Student: The target is a NUDIX domain-containing protein from Frankiaceae: MFLLRWPASEARWVLELVRRPGEARWTLPGGHVKPDENPAQAVLRTVREETGYSAVLVAPPHQVPVPAGFGIGRQKAIQVPWWIVQEPVAGDRQPGPHIHVDYLYVGLIDVGCPVTRTGPRPVFRWVGVDDLPGLDLLDGTRLLATDILDRAAAGHLVPRPARSGRRDEPDPGRRPASRP

The starting antibody Fv is: VH: QVQLTESGPGLVAPSQSLSITCTVSGFSLTDYHVHWVRQPPGKGLEWLVVIEDDGNTHYNSALKSRLSISKDNSKSQVFLKMNSLQTDDTAMYYCARDHPQFYWGQGTTLTVSS VL: DIELTQSPATLSVTPGDSVSLSCRASQSIQIPLHWYQQKSHESPRLLIKYYTVLDSGIPSRFSGSGSGTDFTLSINSVETEDFGMYFCQQAADVPITFGGGTKLEIK

The two are predicted to dock like this:
């Protein structure tokens, strides 16, 4: 997830990057989709588990609206990611389909959850568009992060309300430490 | 459960100083910003000050000469001090956690009267 | 400083009416504009975050819209529990500022 924040004292958009234990490269917060969840659920859960933040998903530009009346039955529309990217498994010489499919979402920071961890902790950094050239990032991630931060600065992000609006989700009580 | 609880003297004479404490639970002051906001009786909300997670502060410029904010992260307490109180400082005083909307305390009433 | 101007100052309605409350900013606000309800002698309650997103447990009769400098809170079919004060808040720049409020009252 490209997790966005607008700190009022800085008056600019920033996004959170993570550097996991034993890794030199900065990456996006997130994780794997479980068998019984969709990609939107997975990204919200994994970002909350890793960062302690909940998020409000931002719809991609020109998302096709769901027609009125859809979702009265058993089917339910889920939030579309901004991008779906494919990456081959590096270092594996096996002649088999080892493909990682990443569902890339954009979200606005929300109330954090209490998270207790006993193992090695990731390092987090909030970065603005001007910080991106100086970071150890994949070129594709840098390009997409730059595009999103530029769109945010131009006022082109539109938050979209949750379709279901249920209250039975736990209310997060804590977020990770803020970072300069 | 996130909670913010304000405690203060309730009644203070003019020209005296005020000290109000915000005691927080359910989150760490090293992770969140805390704001003070006041509301005079029957009037709107006036933002006073923020203390950020790293200890940086930003003040309402109209009141900056009379305000100071500090915190004790280990005690989960934020302190507001206001000098040279006048009767128009009579208000409900709230502390609020910032992210990206306010979680409000219940407030504490300050009356400035002789 | 970013000023927020709310209109109307007072809205007198009958339960079941639909209403819209306006919040206008003196400067463009990116996304951090929020709406609060405040009932008499209570602390403010978050209704809408990021000008469109309902907070958990807020009834679906509430909605938010707008962009840039013009934001709207709508209540479809007002219920008796909805009467009170409504404030918009900007968190786009310091100082944090609030609108003067709209009082929703029974006609």
């Amino acid at each position: 997830m490209f997790l966005l924040r607008w700190p009022a004292s800085e008056a600019r958009w920033v996004l959170e990057l993570v550097r996991r234990p034993g890794e030199a490269r900065w990456t996006l917060p997130g994780g794997h989709v479980k068998p019984d969840e969709n990609p939107a659920q997975a990204v919200l859960r994994t970002v909350r588990e890793e960062t302690g933040y909940s998020a409000v998903l931002v719809a991609p530009p020109h998302q096709v609206p769901v027609p009125a009346g859809f979702g009265i039955g058993r089917q339910k529309a889920i939030q579309v990611p901004w991008w779906i990217v494919q990456e081959p498994v590096a270092g594996d010489r096996q002649p088999g389909p080892h493909i990682h499919v990443d569902y890339l979402y954009v979200g606005l920071i929300d109330v954090g959850c209490p998270v207790t961890r006993t193992g090695p902790r990731p390092v987090f950094r909030w970065v603005g568009v001007d910080d991106l050239p100086g970071l150890d990032l994949l070129d594709g991630t840098r390009l997409l992060a730059t595009d999103i931060l530029d769109r945010a600065a131009a006022g082109h992000l539109v938050p979209r309300p949750a379709r279901s609006g249920r209250r039975d989700e736990p209310d997060p009580g804590r977020r990770p430490a803020s970072r300069p | 459960q996130v909670q913010l609880t304000e405690s203060g003297p309730g009644l203070v004479a003019p020209s005296q100083s005020l000290s109000i404490t915000c005691t927080v639970s359910g989150f760490s002051l090293t992770d969140y910003h805390v704001h003070w906001v006041r509301q005079p009786p029957g009037k709107g909300l006036e933002w006073l000050v923020v203390i950020e997670d790293d200890g940086n502060t930003h003040y309402n410029s109209a009141l900056k000469s009379r305000l100071s904010i500090s915190k004790d992260n280990s005690k989960s307490q934020v302190f507001l001090k206001m000098n040279s109180l006048q009767t128009d400082d009579t208000a409900m005083y709230y502390c609020a956690r910032d992210h990206p909307q306010f979680y409000w305390g219940q407030g504490t009433t300050l009356t400035v009267s002789s | 400083d970013i000023e927020l101007t709310q209109s109307p100052a007072t809205l007198s309605v009958t339960p079941g009416d639909s209403v819209s409350l306006s919040c206008r900013a003196s400067q463009s606000i990116q996304i951090p504009l929020h709406w609060y309800q405040q009932k008499s002698h209570e602390s403010p309650r978050l209704l809408i975050k990021y000008y469109t997103v309902l907070d958990s447990g807020i009834p679906s009769r509430f909605s938010g819209s707008g962009s840039g400098t013009d934001f709207t809170l709508s209540i479809n079919s007002v219920e008796t529990e909805d009467f009170g004060m409504y404030f918009c808040q900007q968190a786009a720049d310091v100082p944090i500022t609030f609108g003067g409020g709209t009082k929703l009252e029974i006609k």

Where do they meet?

Tutor: The site spans target strand residues including Arg5, Tyr53, Val56 and Leu108 to Asp110, and loops bearing Trp6, Ser9, Trp13 and Pro159. Numbering is sequential along each chain. All structures and outcomes here are computed, not measured.

Student: What does heavy Y32I + light V94R do? Heavy Tyr32 grazes target Gly112, and light Val94 rests against target Ala8 and Ser9.

Tutor: The variant scores far below the start, which remains the working design. No reliable pose emerges. A long, charged arginine may fit valine's spot poorly, but either mutation could be responsible.

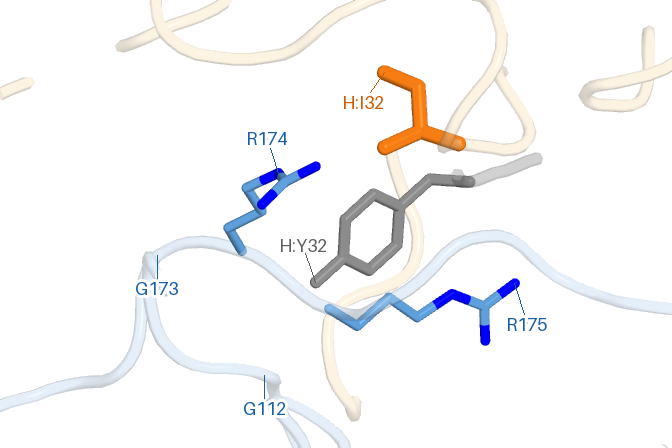
Heavy Y32I is overlaid on the earlier pose, with the old side chain gray, the new one orange, and target residues, including Gly112 and Arg174, blue. The close-ups each come from a single predicted structure, whose polar contacts are dashed; the discussion ignores those that don't recur across predictions.

Student: And heavy P100L + Y103F? Pro100 lies against target Ile109 and Asp110, while Tyr103 has no stable contact.

Tutor: That is computed to be unfavorable and is dropped. Its placement is uncertain, though leucine may be too bulky there.

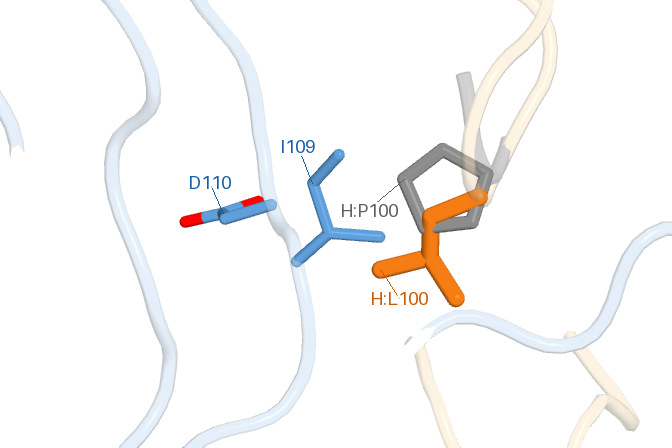
Heavy P100L is shown with target Ile109 and Asp110.

Student: In light Y51E + S56A, only Tyr51 has a steady partner, target Pro159. What happens?

Tutor: By the model, it is far less likely to bind, so the start stays. There is no dependable structure, but glutamate would plausibly be a poor substitute for an aromatic ring against proline.

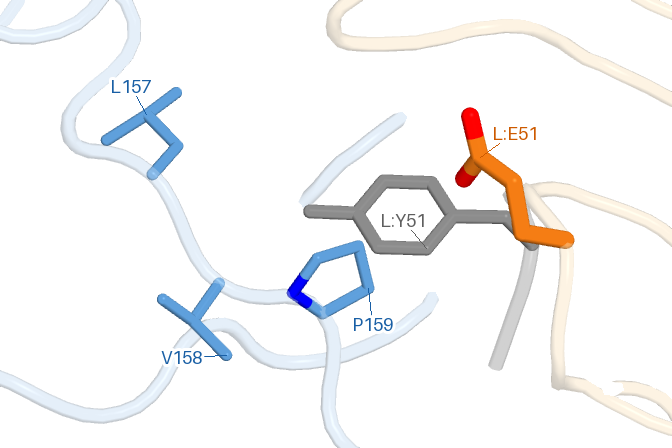
Light Y51E appears beside target Leu157, Val158 and Pro159.

Student: What about heavy P100A + light D93A? That proline meets target Ile109 and Asp110, and the aspartate brushes target Trp6, Ala8 and Ala11.

Tutor: This scores above the start and becomes the working design. Heavy Ala100 keeps both contacts, and light Ala93 skims target Ala8. The binder shifts, bringing light Thr52 against target Pro159 and Pro161, although light Asp55 nears the like-charged target Asp110. Alanine may fit where leucine crowds, or removing the charge at light 93 may help.

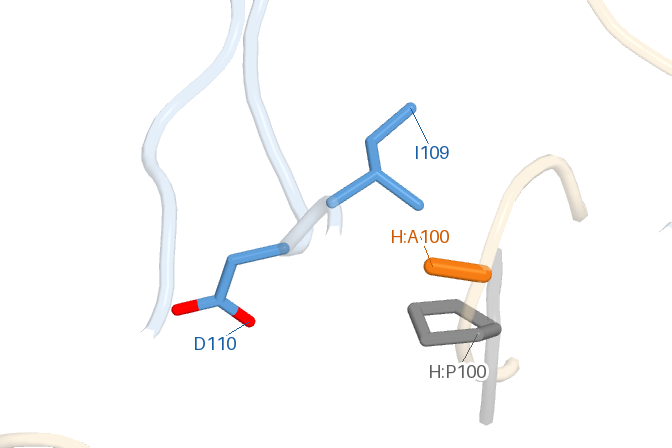
Heavy P100A is drawn with target Ile109 and Asp110.

Student: Light Leu54 touches target Ala162. How does light L54R fare?

Tutor: It scores about level with the working design and is not kept. Arginine finds no steady partner, and light Lys49 and Thr52 lose their packing against target Val56 and Pro159, respectively. Those contacts seem to matter little.

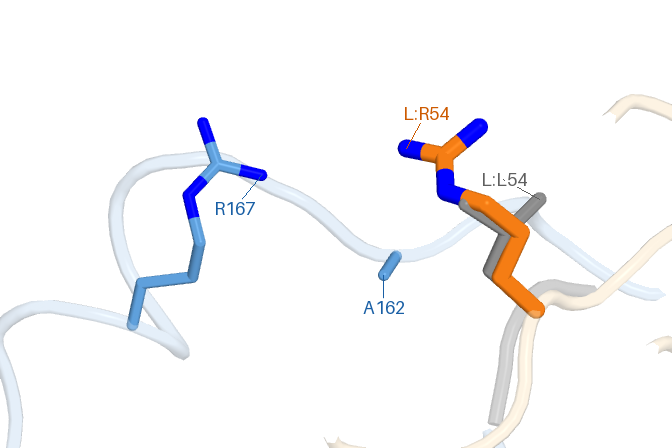
Light L54R is shown with target Ala162 and Arg167.

Student: And light I31F + Y50S? Ile31 contacts target Trp13, Leu157 and Pro159. Tyr50 sits against target Val56, Leu108 and Pro159 and hydrogen-bonds to the Ile109 backbone.

Tutor: The pair is far inferior by the score and is discarded. No pose is trustworthy. Serine probably cannot cover that hydrophobic patch or reach the backbone, and phenylalanine may crowd its neighbors.

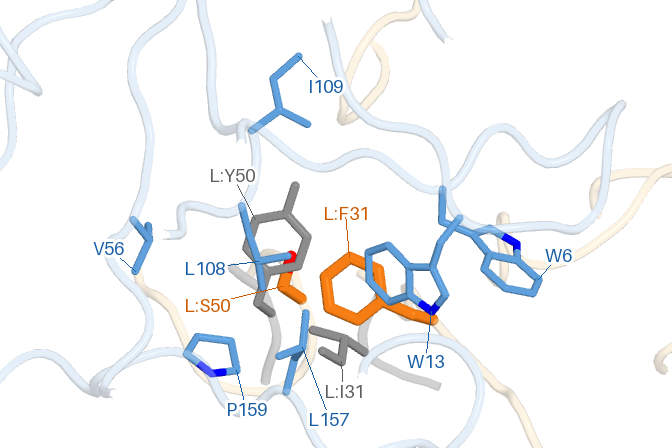
Light I31F + Y50S appears among target residues including Trp13, Val56, Leu108, Ile109 and Pro159.

Student: Heavy His33 now only just reaches target Arg5. What comes of heavy H33Y?

Tutor: It is more likely to bind, by the model, and is carried forward. Tyrosine lightly touches target Arg5 and Pro7, while light Lys49 leaves target Val56. The gain belongs to this mutation, but the contacts do not explain it.

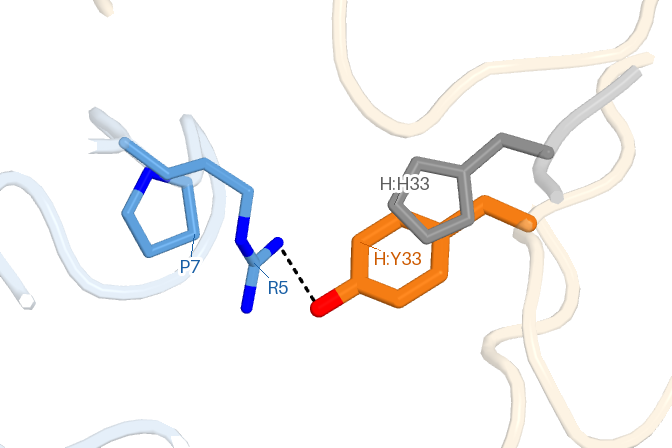
Heavy H33Y is drawn beside target Arg5 and Pro7.

Student: What of light Y50D + T52I? Tyr50 meets target Val56, Leu108 and the Ile109 backbone. Thr52 touches target Pro159 and Arg160, hydrogen-bonding to the latter.

Tutor: This is computed to be strongly unfavorable, so the working design stands. Without a credible pose, I can only infer that aspartate, like serine, is too short and polar to replace that tyrosine. Isoleucine also lacks threonine's hydroxyl.

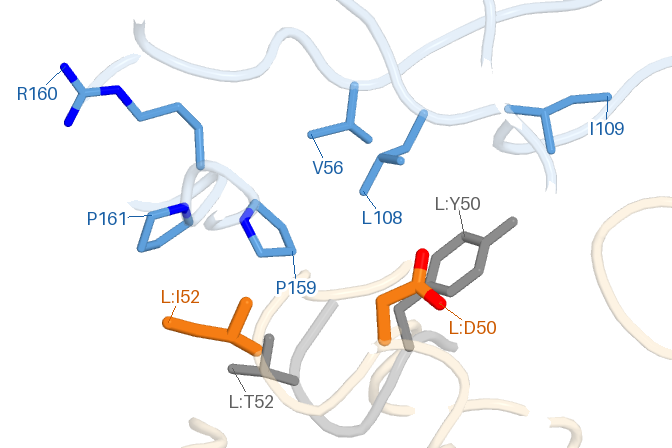
Light Y50D + T52I is shown with target residues including Val56, Leu108, Ile109, Pro159 and Arg160.

Student: Light Gln30 hydrogen-bonds to target Trp13, and light Val53 lies against target Val56 and Pro159. How about light Q30W + V53D?

Tutor: It scores far below the working design and is set aside. In a shifted pose, light Trp30 meets target Ala153 and Gly155, without the Trp13 bond. Light Asp53 still touches target Val56 but sits near target Asp110. Repulsion and the lost bond probably outweigh gains elsewhere, such as a hydrogen bond from heavy Tyr33 to target Glu10.

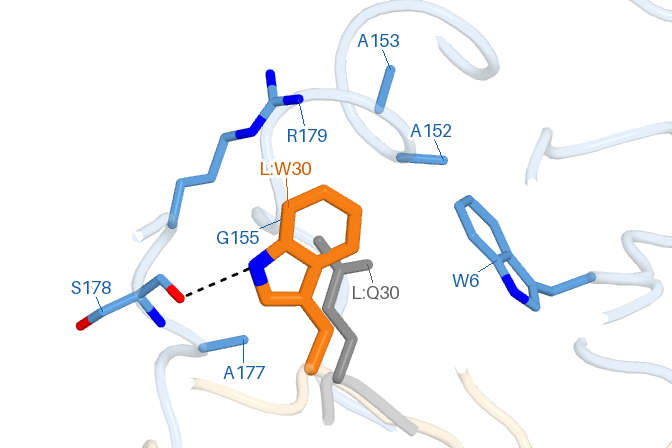
Light Q30W appears with target residues including Trp6, Ala153 and Gly155.

Student: And light A92F + A93S? The Ala92 backbone hydrogen-bonds to target Trp6, and Ala93 grazes target Ala8.

Tutor: Superior by the score, this becomes the working design. Light Phe92 keeps the bond and adds packing against Trp6, while light Ser93 still only grazes Ala8. Light Ile31 also gains target Leu108. Aromatic packing is the likeliest reason, though serine may contribute.

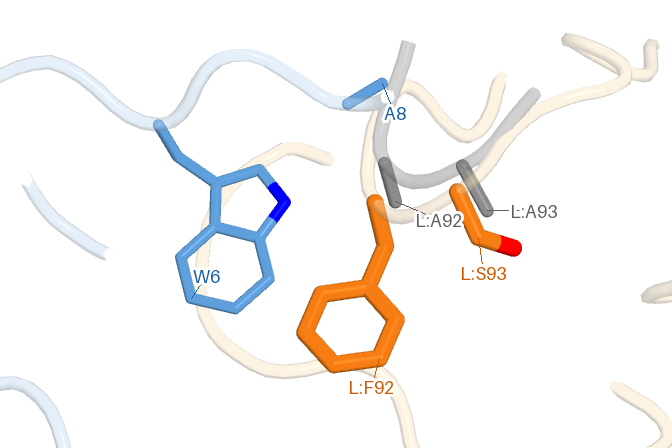
Light A92F + A93S is drawn with target Trp6 and Ala8.

Student: What does heavy Y32D + light F92Y do? Heavy Tyr32 now leans on target Tyr53, and light Phe92 on target Trp6.

Tutor: The model rates it less likely to bind, and it is dropped. Light Tyr92 preserves the Trp6 contacts, but heavy Asp32 hardly reaches Tyr53. Heavy His99 gains target Val111 while losing its hydrogen bond to Tyr53 and its packing against target Arg5. The cost may therefore lie on the heavy side.

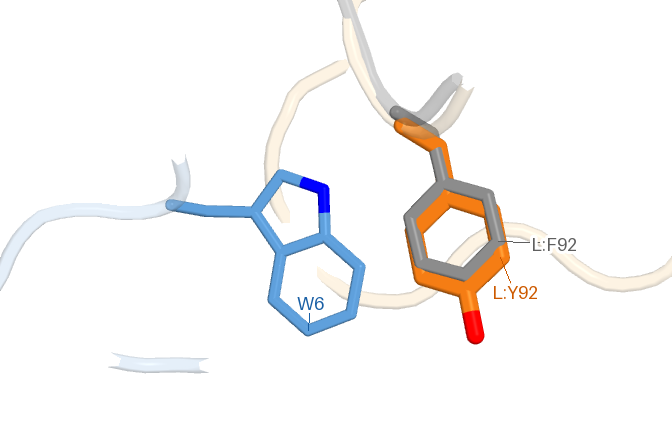
Light F92Y is shown beside target Trp6.

Student: Heavy His99 packs and hydrogen-bonds with target Arg5 and Tyr53, and light Pro32 touches target Trp6. What about heavy H99N + light P32L?

Tutor: The pair is computed to be favorable, and both are kept. The pose moves, with heavy Asn99 retaining only the Tyr53 bond and light Leu32 reaching both target Trp6 and Trp13. Broader hydrophobic contact may explain the gain, but neither mutation is tested alone.

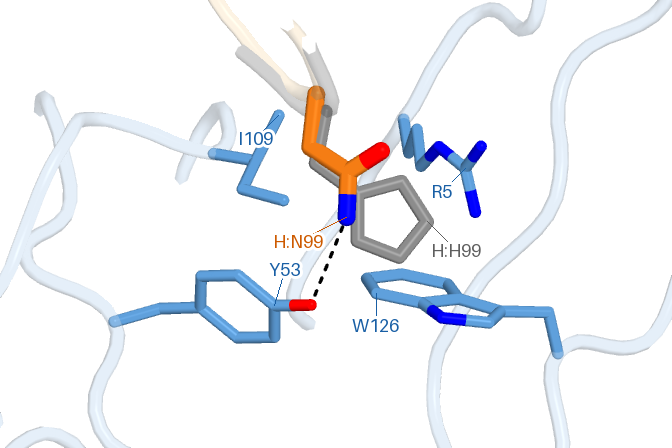
Heavy H99N appears with target Arg5, Tyr53, Ile109 and Trp126.

Student: And light A91T + V94I? Ala91 brushes target Trp6 and Ala8, while Val94 rests on target Ala8 and Ser9.

Tutor: The score is essentially unchanged, and neither is adopted. Both positions keep their partners despite a shift in pose, so the extra bulk apparently adds little.

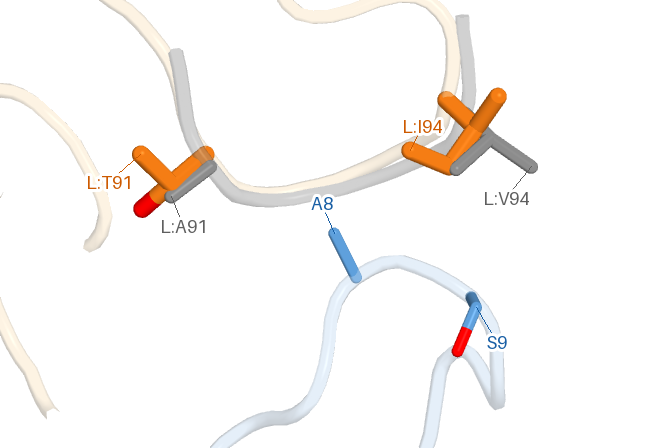
Light A91T + V94I is drawn with target Ala8 and Ser9.

Student: How does heavy D98E + light L33F compare? Neither original residue has a steady target contact.

Tutor: It scores about the same, so the working design stays. Neither replacement engages the target steadily. Heavy Tyr32 gains a hydrogen bond to the target Gly112 backbone while heavy Ala100 leaves target Asp110, perhaps an even trade.

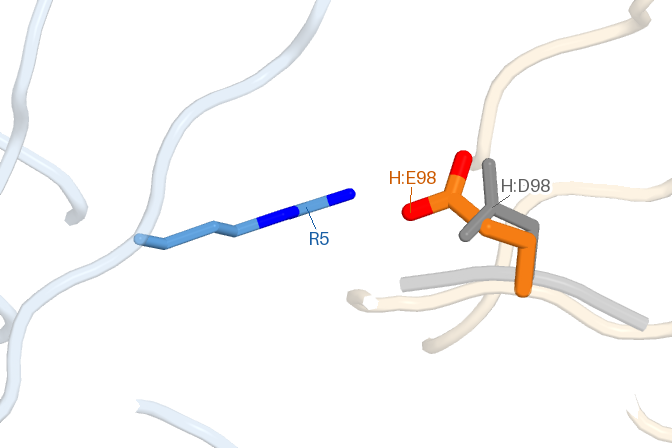
Heavy D98E is shown with target Arg5.

Student: Which design is best overall?

Tutor: The one with heavy H33Y + H99N + P100A and light P32L + A92F + D93S. It scores far above the start, with a confidently predicted interface: VH: QVQLTESGPGLVAPSQSLSITCTVSGFSLTDYYVHWVRQPPGKGLEWLVVIEDDGNTHYNSALKSRLSISKDNSKSQVFLKMNSLQTDDTAMYYCARDNAQFYWGQGTTLTVSS VL: DIELTQSPATLSVTPGDSVSLSCRASQSIQILLHWYQQKSHESPRLLIKYYTVLDSGIPSRFSGSGSGTDFTLSINSVETEDFGMYFCQQAFSVPITFGGGTKLEIK

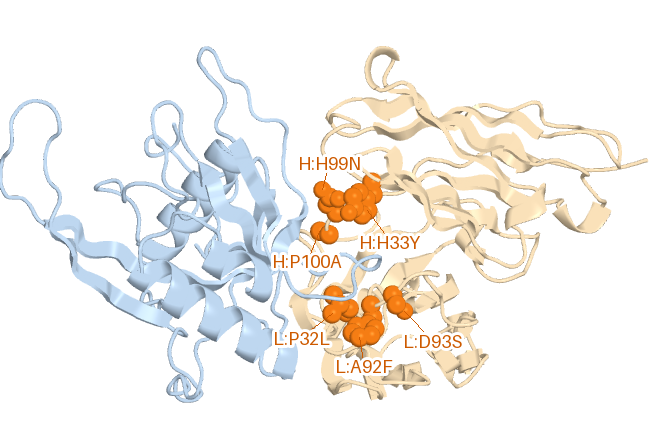
The final complex shows the target in pale blue and the binder in pale orange, with side chains that differ from the start as orange spheres.

Student: What does this target want from a binder?

Tutor: The predictions favor hydrophobic cover for target Trp6 and Trp13 from light Ile31, Leu32 and Phe92, with light Gln30 hydrogen-bonding to Trp13. They also favor aromatic light Tyr50 and Tyr51 and nonpolar Val53 across target Val56, Leu108 and Pro159, beside the salt bridge from light Lys49 to target Asp110. Valine or isoleucine suits light 94.

On the heavy chain, they favor Tyr33 near target Arg5, aromatic Tyr32 and polar Asn99 at target Tyr53, and small Ala100 against target Ile109. Heavy Asp31 also pairs with target Arg121, while heavy Glu52 and His58 meet target Ser9.

They disfavor short polar residues at light 50, acids at light 51, light 53 or heavy 32, arginine at light 94 and leucine at heavy 100. Each of those warnings comes from paired mutations, so the blame on any one position is an inference.